The target is a bacterial HTH cro/C1-type domain-containing protein: MKNSIKVERARHDLTQEALAERLGVSRQTINSMEKGKYVPSTVLALKLADVFGVGVEALFALEESDWQKG

The starting binder is an antibody Fv: VH: QVQLVQSGAEVKKPGASVKVSCKASGYTSTIIAINWMRQAPGQGLEWMGWIKKWLDRITYADKFQGRVTFTLDTSISTAYMELSRLRSDDTAVYYCARQDFGGLSEALDYWGQGTLVTVSS VL: DVVMTQSPLSLPVTLGQPASISCRSSQSLLRLGGDTFLHWYLQKPGQSPQLLIYLASNRASGVPDRFSGSGSGTDFTLKISRVEAEDVGVYYCMQIAHKRYTFGQGTKLEIK

The antibody's loops gather around target R11, H12 and D13, reaching toward L14 and R22 with the heavy chain and A58 to A61 with the light. Binder residues are always marked heavy or light, unmarked residues belong to the target, and numbering runs sequentially along each chain. All structures and binding outcomes here are computed, not measured.

Problem: Light L32 rests against target K2 to S4 and L59 to A61. What does light L32Y do?

Solution: It is predicted to bind far worse, with no reliable pose. Tyrosine's ring is probably too bulky for the space leucine fills.

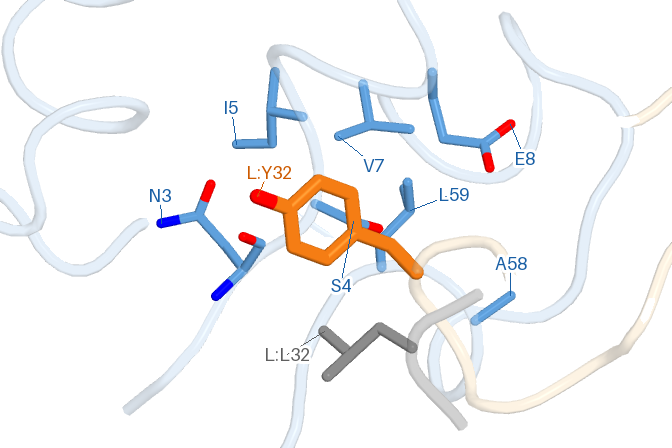
Light L32Y, overlaid on the baseline pose near target N3, S4 and L59, with the old side chain gray, the new one orange and the target blue. These views use one predicted model apiece and draw its polar contacts as dashes; the discussion ignores those that don't recur across predictions.

Problem: Light F37 lies against target R11. How does light F37Y fare?

Solution: This is a large predicted gain, and it becomes the baseline. Tyrosine keeps the R11 contact while touching and hydrogen-bonding to E8. The added hydroxyl likely explains the gain, although a few contacts elsewhere drop away.

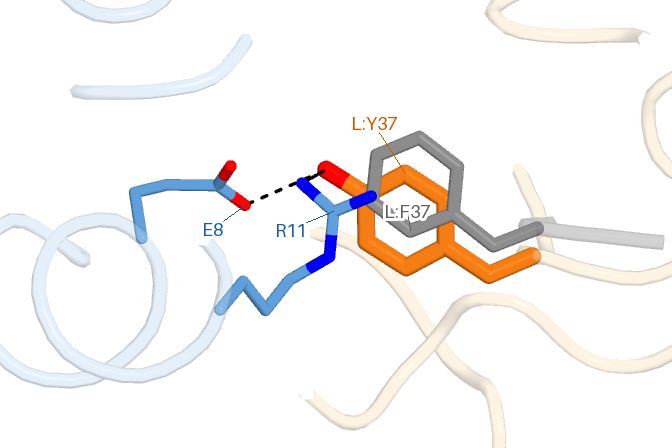
Light F37Y beside target E8 and R11.

Problem: Heavy E106 forms a salt bridge with target R11 but sits near the like-charged E8. What happens with heavy E106F?

Solution: The variant badly underperforms in silico and cannot be placed with confidence. Phenylalanine presumably crowds the site and leaves R11 without a polar partner here.

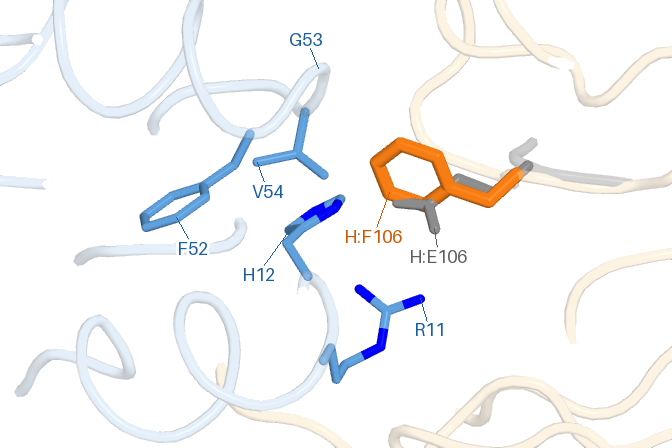
Heavy E106F, overlaid on the baseline pose near target R11, H12 and F52.

Problem: Heavy W54 makes backbone-mediated hydrogen bonds with target R22 and V51, while heavy Q99 has no lasting contact. What about heavy W54Y with heavy Q99L?

Solution: The pair is predicted to weaken binding sharply, leaving the pose uncertain. Tyrosine may miss tryptophan's bond to V51, or leucine may disturb its own loop; the effects cannot be separated.

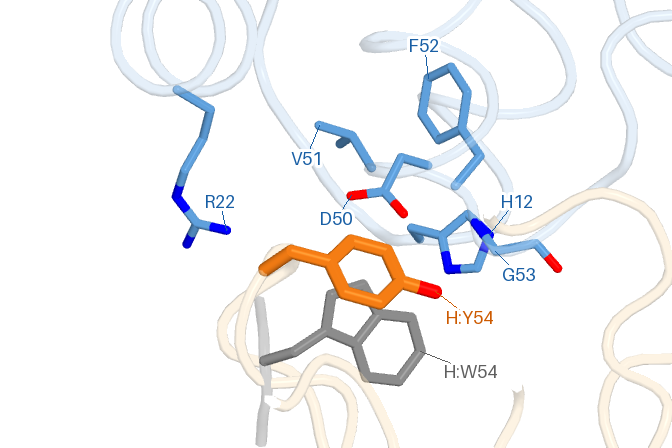
Heavy W54Y near target H12, R22 and V51.

Problem: Heavy L55 nestles among target H12, L14 and R22, and its backbone bonds to R22. How does heavy L55D compare?

Solution: A large predicted loss follows, without a dependable pose. Despite the positive R22 nearby, a short, charged aspartate probably cannot replace leucine's nonpolar packing.

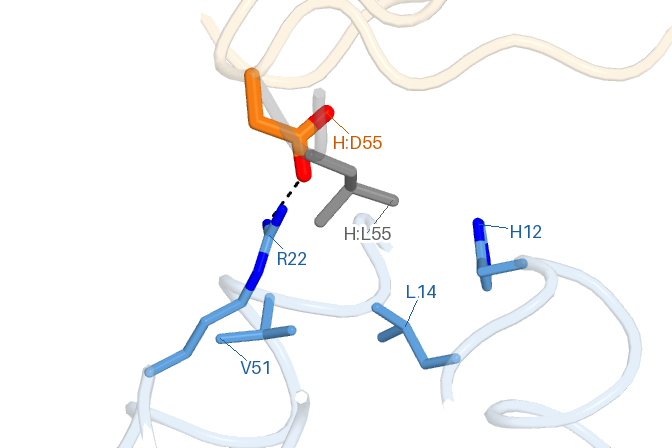
Heavy L55D among target H12, L14 and R22.

Problem: Heavy W50 covers target H12 and D13, and heavy F101 touches G53. What comes of heavy W50T plus heavy F101L?

Solution: Predicted binding is much worse, and no clear pose emerges. Losing two aromatic rings likely leaves gaps, though either change could be responsible.

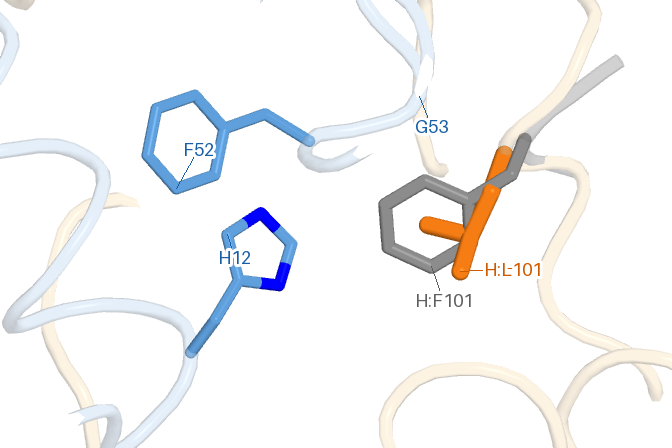
Heavy F101L, overlaid on the baseline pose near target H12, F52 and G53.

Problem: Heavy K52 hydrogen-bonds to target H12, and light Y37 engages E8 and R11. What if heavy K52Y comes with light Y37G?

Solution: The variant underperforms by a wide margin in silico, with its placement unresolved. Glycine discards both ring and hydroxyl, and tyrosine may not reproduce lysine's bond, so both changes are suspects.

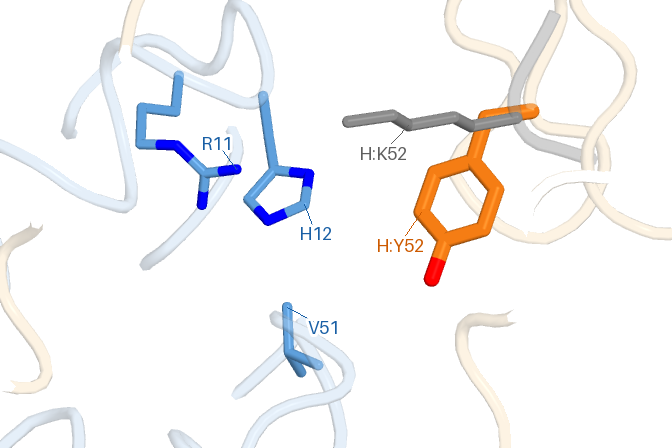
Heavy K52Y, overlaid on the baseline pose near target R11, H12 and V51.

Problem: Heavy K52 bonds to target H12, while light L32 contacts K2 to S4 and A58 to A61. What do heavy K52T and light L32E do together?

Solution: They are predicted to weaken binding greatly, and yield no trustworthy pose. Threonine may fall short of H12, and glutamate would put a charge against a largely nonpolar patch.

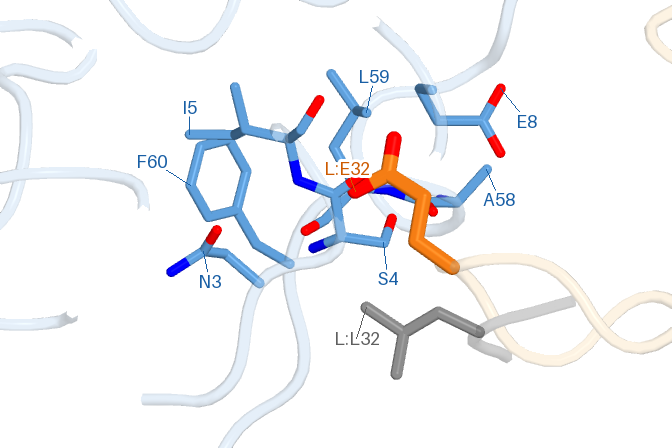
Light L32E, overlaid on the baseline pose near target S4, A58 and L59.

Problem: What does heavy K52N do alone, replacing that same partner of target H12?

Solution: It brings a large predicted loss and no settled pose. Asparagine can hydrogen-bond, so lysine's reach or charge seems to matter.

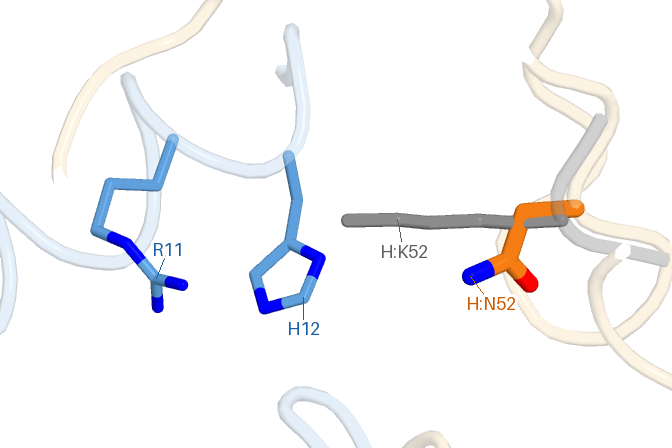
Heavy K52N, overlaid on the baseline pose near target R11 and H12.

Problem: Heavy L55 sits against target H12, L14 and R22. How does heavy L55K fare?

Solution: This variant is predicted to bind far worse, and its contacts cannot be read reliably. With both charges disfavored, the position appears to need a hydrophobic side chain.

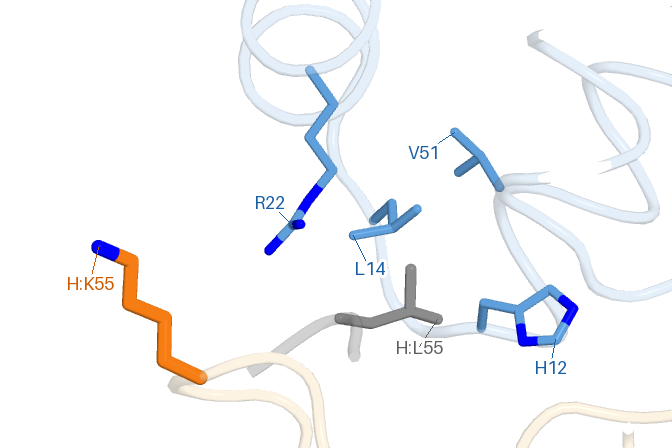
Heavy L55K among target H12, L14 and R22.

Problem: Heavy I31 makes no consistent contact with the target. What does heavy I31R do?

Solution: It outperforms the baseline in silico and is carried forward. Arginine lies against target D50, forming a salt bridge and a hydrogen bond to its backbone, while heavy T59 gains a bond to D13. A long, positive side chain likely helps by reaching an acid that isoleucine could not use.

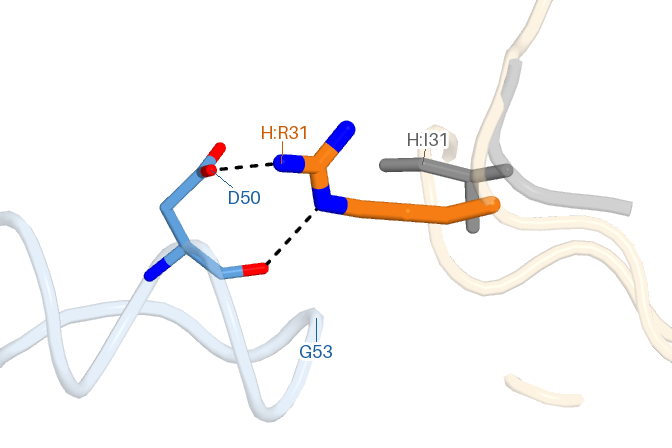
Heavy I31R beside target D50 and G53.

Problem: Heavy L104 touches target V54, and light K99 lies along R11 and D13, forming a salt bridge with the latter. What about heavy L104S with light K99H?

Solution: The result is a predicted loss. Serine lets go of V54, and histidine keeps its packing but loses the salt bridge. Light L32 also loses A58, and light I96 its backbone bond to R11. Any of these could contribute.

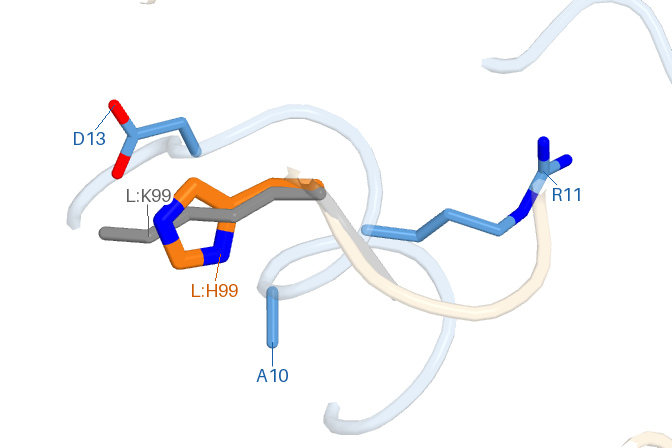
Light K99H near target A10, R11 and D13.

Problem: Heavy W50 leans on target H12 and D13, and light R31 on A58. What follows from heavy W50S plus light R31W?

Solution: Modelled binding weakens steeply, with no convincing pose. Both variants that shrink heavy W50 do poorly, suggesting its ring matters, but neither tests that change alone.

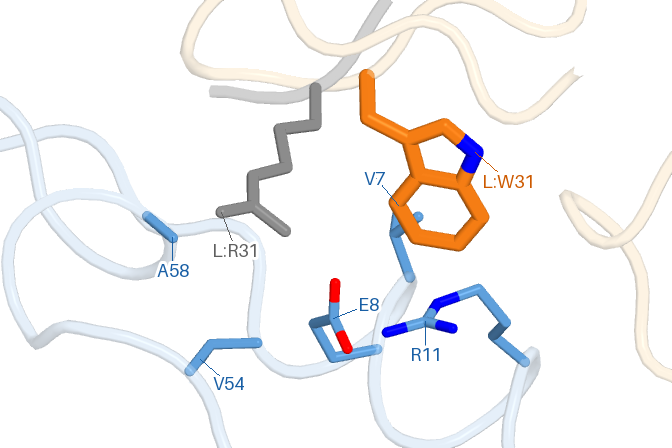
Light R31W near target V7, R11 and A58.

Problem: Heavy I58 only grazes target D13. How does heavy I58V compare?

Solution: Predicted binding is essentially unchanged, and the baseline keeps isoleucine. Valine brushes D13 just as lightly, so the missing carbon probably matters little.

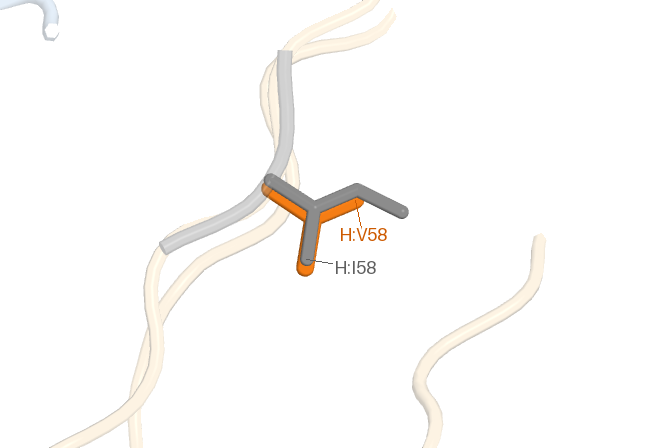
Heavy I58V, with no target residue close enough to draw.

Problem: Light L32 fits against target N3, S4 and A58 to A61. What happens with light L32N?

Solution: It underperforms in silico. Asparagine merely skims S4 and E57 to A61. Since it is close to leucine in size, nonpolar character seems to count here as well as fit.

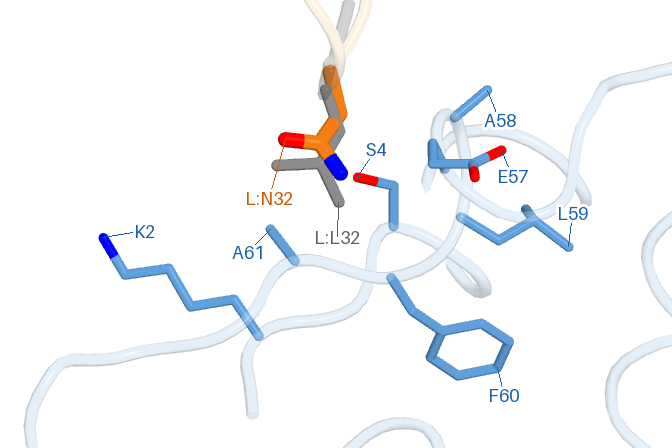
Light L32N near target S4, A58, L59 and F60.

Problem: Heavy E106 has its salt bridge to target R11, and light D35 has no stable contact. What do heavy E106Q and light D35I do together?

Solution: They are predicted to strengthen binding, and both join the baseline. Glutamine trades the salt bridge for hydrogen bonds to R11 and the backbone of F52 and G53, while isoleucine settles against A58. An amide can donate bonds that a charged glutamate cannot, which may help, but neither change can take the credit alone.

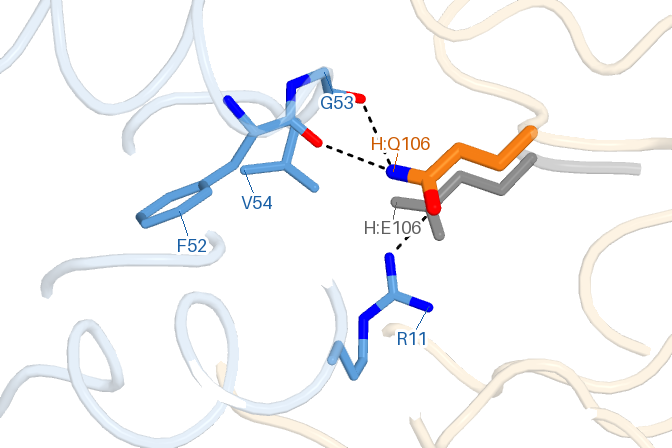
Heavy E106Q beside target R11, F52 and G53.

The best design combines light F37Y, heavy I31R, heavy E106Q and light D35I. It has a confidently modelled interface and is predicted to bind far better than the start: VH: QVQLVQSGAEVKKPGASVKVSCKASGYTSTRIAINWMRQAPGQGLEWMGWIKKWLDRITYADKFQGRVTFTLDTSISTAYMELSRLRSDDTAVYYCARQDFGGLSQALDYWGQGTLVTVSS VL: DVVMTQSPLSLPVTLGQPASISCRSSQSLLRLGGITYLHWYLQKPGQSPQLLIYLASNRASGVPDRFSGSGSGTDFTLKISRVEAEDVGVYYCMQIAHKRYTFGQGTKLEIK

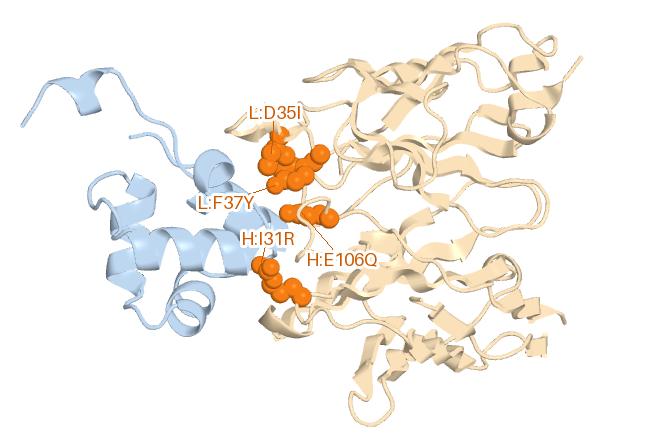
The final complex, with the target pale blue, the binder pale orange and side chains that differ from the start as orange spheres.

What does this target want from a binder? The predictions favor polar partners with enough reach: tyrosine at light 37 for target E8 and R11, lysine at heavy 52 for H12, and arginine at heavy 31 for D50. They also favor leucine at heavy 55, against H12 and L14, and at light 32, against N3, S4 and A58 to A61.

Support from paired changes is less direct. It points to glutamine at heavy 106 with isoleucine at light 35, and to keeping aromatic heavy W50, heavy W54 and heavy F101, nonpolar heavy L104 against V54, and positive light K99 beside D13. The predictions argue against a charge at heavy 55, a bulky or polar residue at light 32, a short side chain at heavy 52 and phenylalanine at heavy 106.